Sequence changes in a nanobody designed against a YqcC-like domain-containing protein

Target sequence: MNTENQVRQILEDIEQAMRDEKLWHATPPEAEAFESKEPFSVDTMSAEQWLQWVLVPRMYALLEAQAPLPTRFAITPYFEVAMPEALRLLSQLQRLDDLLNIED

Starting nanobody, numbered sequentially along the chain: EVQLQASGGGLVQPGGSLRLSCAASGIVLFFSDVSWYRQAPGKQREVVATITMTDTINYQDSVEGRFTISRDMAKNTVYLQMNSLKPEDTAVYFCNARDELRGGQDYWGQGTQVTVSS

Predicted structure:
Amino acid sequence: MNTENQVRQILEDIEQAMRDEKLWHATPPEAEAFESKEPFSVDTMSAEQWLQWVLVPRMYALLEAQAPLPTRFAITPYFEVAMPEALRLLSQLQRLDDLLNIED
Amino acid sequence: EVQLQASGGGLVQPGGSLRLSCAASGIVLFFSDVSWYRQAPGKQREVVATITMTDTINYQDSVEGRFTISRDMAKNTVYLQMNSLKPEDTAVYFCNARDELRGGQDYWGQGTQVTVSS
């Protein structure tokens, strides 16, 4: 399985883990939340909102365009602090970090 | 290693247009806040335009309506389209990328000269 297919699979597993932990929601944040200038939009979004509405869609956009994937990828520590009990999600985030960070 | 390459400067007459490019290697600009700065001789470097990772765009008042920042995800490049150029736009232009995924570390490109002169 090539890297793009592995990323697609991990993104699907992230969505499923988020659904299982009741972190995946149908309603996006208000438009103003997307105007944040802080890392991870920490001032306007919860960690799960940023993951669902910023990271995941942008990763799919890169895959669709066959654009370069990020190589300095280390997001799991943020989520370990924000939701330490979400063990299934943290496992999937670590898979993503491991896959992409090696190419750094 | 991260490298940013600013290009597209040149000499133009007042009212002319230029398109600056900031191409990156070693980081993916789609996950960065990208800013164009300029520095005129004897002046402090100033921010001209910013596009955030979530595509929020801000312009300095003096260029709003004349300059447009955009990104091309596939080419890993951010552009600054500069229209209706004035002599006061004369400066060296720099691009800056702040990597949102690694705590906001800044990277700077070499500058490109823009000269607006009759």

All structures and binding effects described here were computed, and none were measured.

Step 1. From what the model says, G to P at position 26 with D to L at position 55 likely diminished binding greatly. No reliable complex emerged. Binder G26 (CDR1) had grazed target T71 and R72, while D55 (CDR2) had formed a salt bridge with target R58. Either a stiffened backbone or the lost charge could have been responsible. The starting design remained the incumbent.

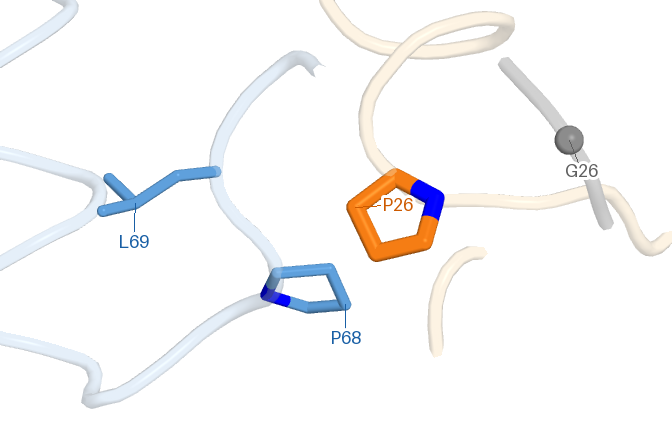
G to P at position 26, overlaid on the earlier pose near target P68 and L69, with the old residue gray, the new one orange and target residues blue. Each close-up shows one of several predicted models, with close polar atoms joined by dashes; some don't hold up in repeat predictions, and the text doesn't count them.

Step 2. Two changes were made to CDR3: E to F at position 100 and R to K at position 102. The predicted outcome was essentially no change. F100 rested against target P39, which glutamate had only brushed. K102 still lay along target R72 but lacked arginine's bonds to R72, N101 and D104. Gain and loss may have cancelled, and the incumbent stayed.

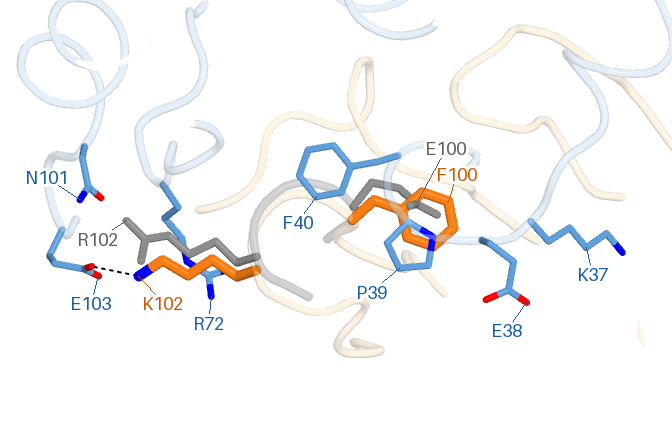
E to F at position 100 and R to K at position 102, with target P39, R72 and N101.

Step 3. F to W at position 30 with E to D at position 100 was expected to improve binding. W30 (CDR1) kept phenylalanine's contacts with target R58, A61 and L62 and added a hydrogen bond to the R58 backbone, plausibly through its ring NH. The shorter D100 settled against target P39. Both changes were carried forward, their contributions unseparated.

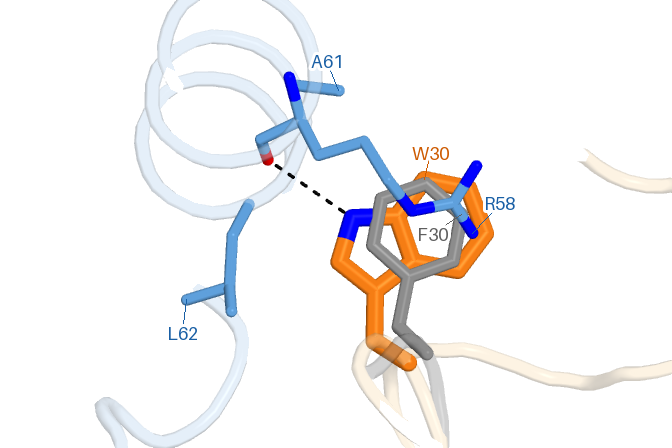
F to W at position 30, with target R58, A61 and L62.

Step 4. According to the model, N to R at position 58 with L to S at position 101 likely enhanced binding. Asparagine had only grazed target K37, whereas binder R58 (CDR2) lay along it, despite their like charges, and hydrogen-bonded to the target E35 backbone. S101 (CDR3) gave up leucine's contact with target W50, kept F73 and formed a backbone hydrogen bond with A74. The pair entered the incumbent.

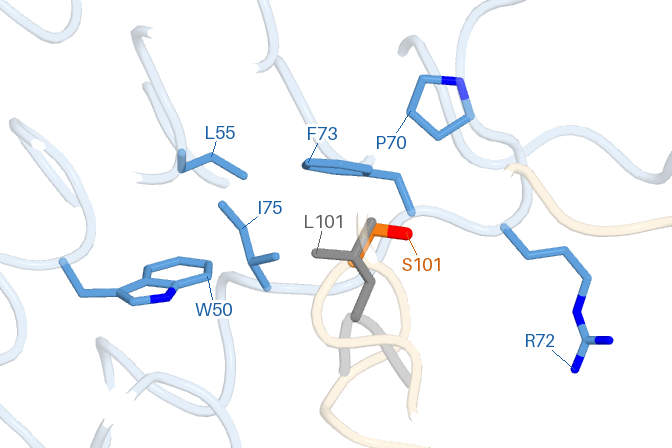
L to S at position 101, with target W50, F73 and I75.

Step 5. One change was made: S to Y at position 101. The predicted outcome was a decline. Tyrosine retained target F73 and reached P70, but the backbone bond to A74 disappeared, as did a bond from binder R102 to target T71. The bulky ring may have displaced the loop. Serine was retained.

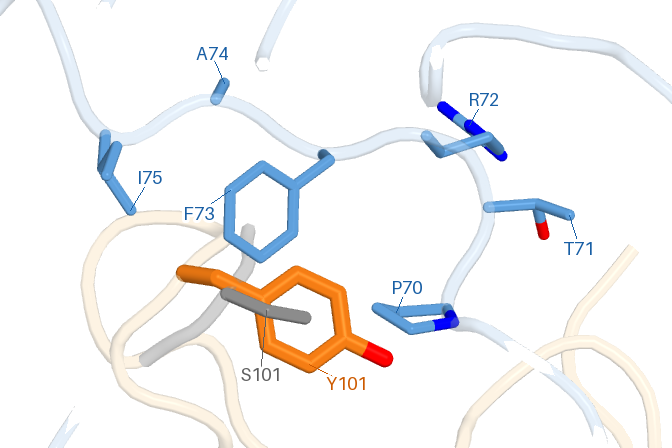
S to Y at position 101, with target P70, F73 and A74.

Step 6. D to P at position 33 with R to Y at position 102 was expected to weaken binding severely, and the model found no convincing placement. Binder D33 (CDR1) had been marginal to target S36 and K37, while R102 had hydrogen-bonded to target T71 and lain against R72. Proline may have distorted CDR1, or tyrosine may have fitted poorly. Neither was kept.

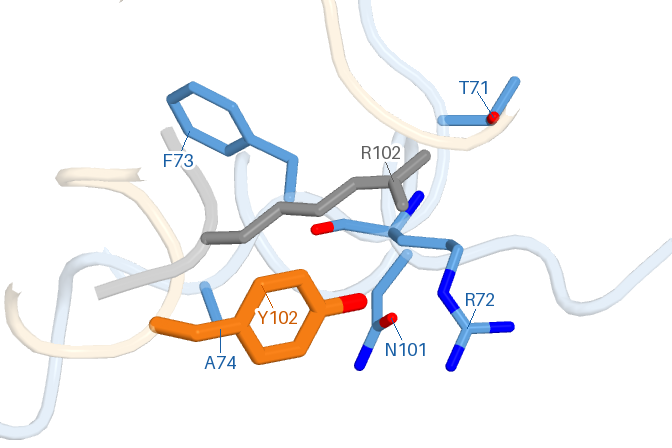
R to Y at position 102, with target T71, R72 and N101.

Step 7. The model indicated that W to D at position 30 with R to W at position 98 likely diminished binding greatly. No dependable pose remained. Aspartate could not be expected to cover target A61 and L62 as tryptophan had. Binder R98 (CDR3) had touched target P39 and bonded to the K37 backbone, a reach that a rigid ring might not reproduce. Both were discarded.

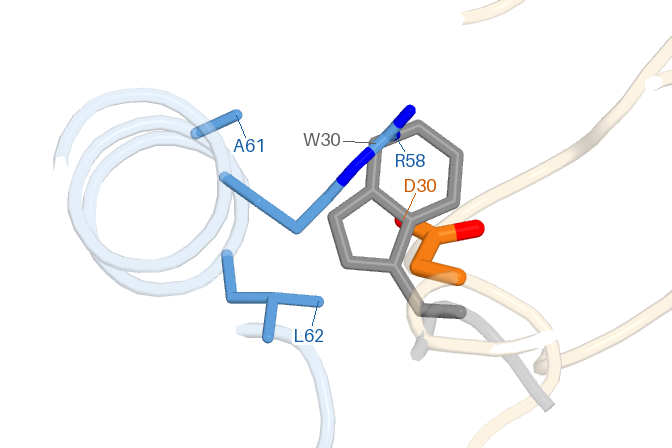
W to D at position 30, with target R58, A61 and L62.

Step 8. A single change was made: G to M at position 26. The predicted outcome was a steep decline, without a credible complex. Glycine had made only fleeting contact with target T71 and D104, so lost contacts did not explain this. Together with step 1, it suggested that CDR1 needed glycine's flexibility or small size here. Glycine stayed.

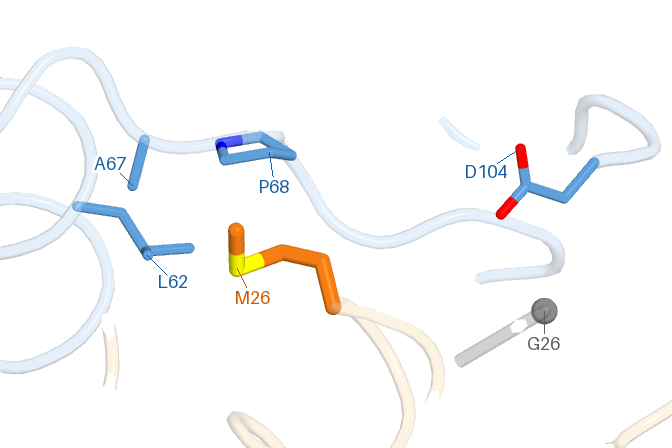
G to M at position 26, overlaid on the earlier pose near target L62, A67 and P68.

Step 9. W to M at position 30 with F to E at position 31 was expected to weaken binding sharply. The binder could not be placed reliably. F31 (CDR1) had occupied a largely hydrophobic patch of target L55, R58, M59, L62 and P70, where burying a charge would probably be costly. Methionine also lacked tryptophan's hydrogen-bond donor. The incumbent stood.

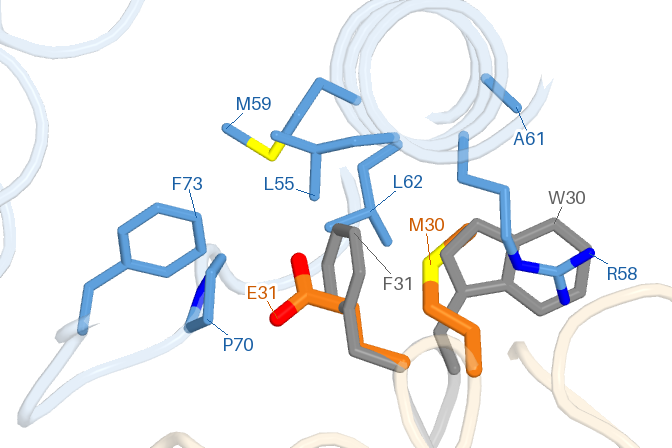
W to M at position 30 and F to E at position 31, overlaid on the earlier pose near target R58, M59, L62 and P70.

Step 10. From what the model says, F to L at position 31 likely enhanced binding. Leucine kept target M59, L62 and P70 but released L55 and R58. Nearby, binder V28 gained target L62 and L69, and the G26 backbone bonded to T71 as binder R102 let go of it. A smaller, still hydrophobic residue apparently let CDR1 seat more closely. This variant became the incumbent.

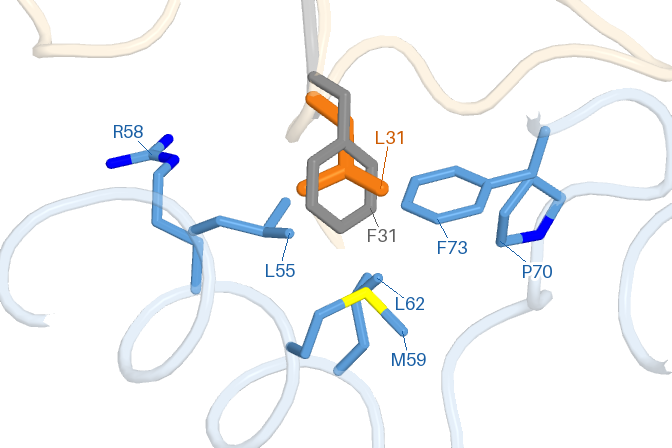
F to L at position 31, with target M59, L62 and P70.

Step 11. Two changes were made: W to P at position 30 and S to P at position 101. The predicted outcome was a decline. P30 kept target L62 and its own backbone bond to target R58, but lost A61 and the bond to the R58 backbone. P101 touched target F73 but, lacking a backbone NH, no longer bonded to A74. Neither proline was adopted.

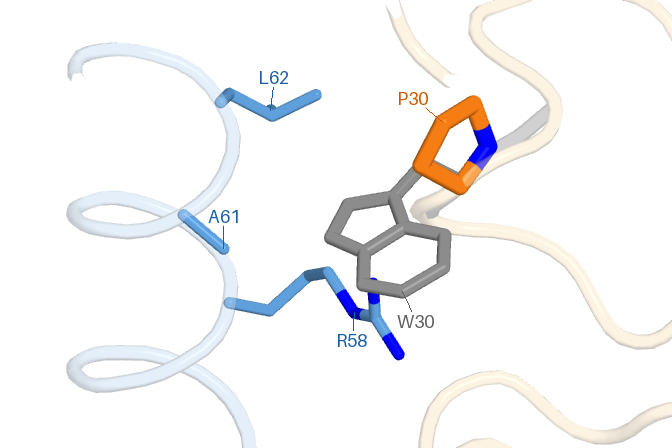
W to P at position 30, with target R58, A61 and L62.

Step 12. T to I at position 54 with Y to R at position 107 was expected to weaken binding greatly. I54 (CDR2) contacted target F34, E35 and V54 but had no hydroxyl to maintain threonine's bond to the F34 backbone. R107 (CDR3) brought a positive charge near target R72, where tyrosine had made no lasting contact. Either could have contributed, and both were dropped.

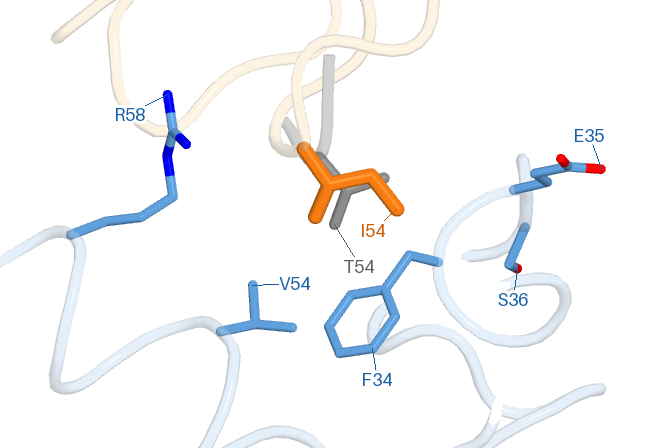
T to I at position 54, with target F34, E35 and V54.

Step 13. By the model's account, T to R at position 56 likely enhanced binding. This CDR2 residue exchanged a hydrogen bond to the target F34 backbone for contact with F34 and E35 and a salt bridge to E35. The long, positive side chain appeared to suit this acidic spot. Framework residues V2 and M73 also gained target R72 and A65, respectively. R56 joined the incumbent.

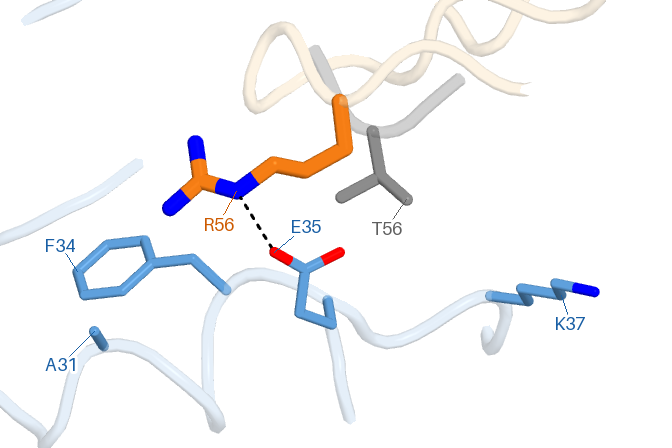
T to R at position 56, with target F34 and E35.

Step 14. Two changes were made: R to K at position 58 and D to T at position 100. The predicted outcome was a large decline, with no trustworthy complex. Binder R58 had bonded to the target E35 backbone, and D100 had rested on target P39 and F40 and bonded to the F40 backbone. The replacements may have lacked the geometry for these bonds. The incumbent was kept.

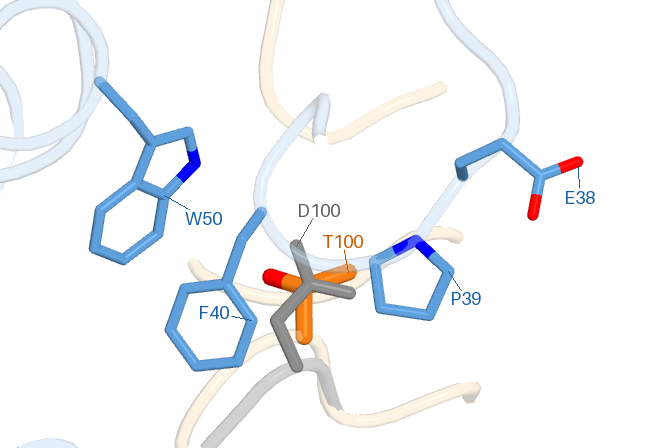
D to T at position 100, overlaid on the earlier pose near target P39, F40 and W50.

Step 15. Q to K at position 105 was expected to leave binding about as it was. Neither residue at this CDR3 position engaged the target consistently. Binder R102 regained bonds to target T71 while G26 lost backbone bonds to T71 and R72, perhaps an even trade. Glutamine remained.

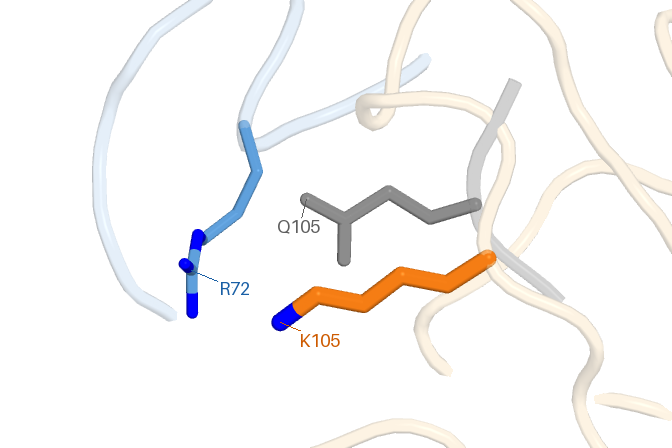
Q to K at position 105, with target R72.

Step 16. In the model, V to M at position 28 with R to M at position 98 likely diminished binding. M28 added target P68 to valine's contacts with L62, L69 and P70. M98 touched target P39 but lost arginine's bond to the K37 backbone. Binder G26 also lost its bonds to target T71, and these losses may have outweighed the added packing. The pair was set aside.

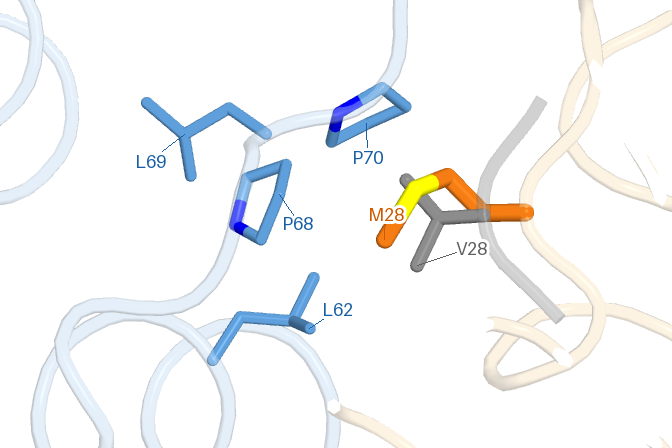
V to M at position 28, with target L62, P68, L69 and P70.

Step 17. One change was made: M to F at position 53. The predicted outcome was a large decline. In CDR2, phenylalanine preserved methionine's contacts with target W50, V54 and R58 but lost L55. Binder G26 also lost its bonds to target T71 and R72. The rigid ring may have shifted the binder where flexible methionine had fitted. Methionine stayed.

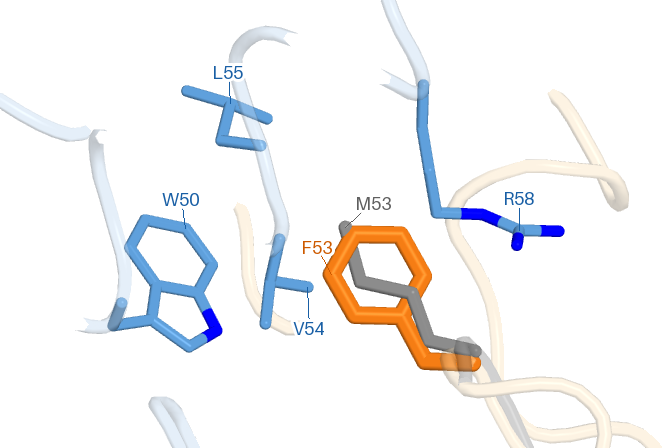
M to F at position 53, with target W50, V54, L55 and R58.

The best design came from step 13 and carried W30, L31, R56, R58, D100 and S101. Its interface was modelled with confidence, and it was predicted to bind far better than the start.

Final sequence: EVQLQASGGGLVQPGGSLRLSCAASGIVLWLSDVSWYRQAPGKQREVVATITMTDRIRYQDSVEGRFTISRDMAKNTVYLQMNSLKPEDTAVYFCNARDDSRGGQDYWGQGTQVTVSS

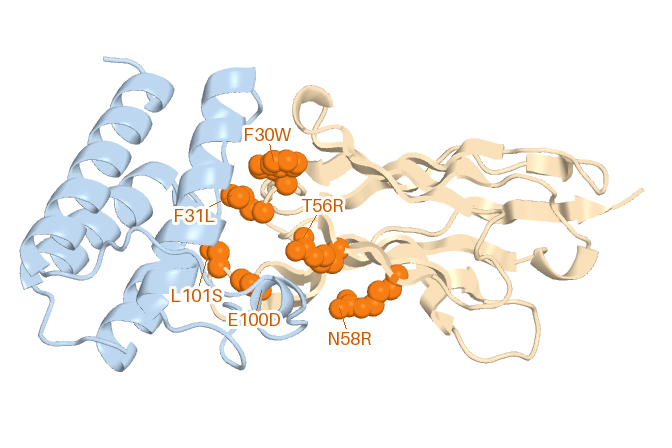
The final complex, with the target pale blue, the binder pale orange and side chains differing from the start as orange spheres.

The predictions favored hydrophobic cover of the target surface from W50 to P70: a hydrogen-bonding aromatic at binder position 30, leucine at 31 and flexible methionine at 53, supported by V28 and M73. Around this core they favored arginine at 56 against target E35 and a small residue at 101 beside target F73. The best design also reached the target backbone through G26, T54, R58, R98 and D100, and paired D55 with target R58, although among these only G26 was tested alone. The predictions argued against replacing G26 and against aromatic rings at 53 or 101. Less certainly, because the changes came in pairs, they disfavored acidic residues at 30 or 31, prolines in the binding loops and added positive charge at 107 near target R72.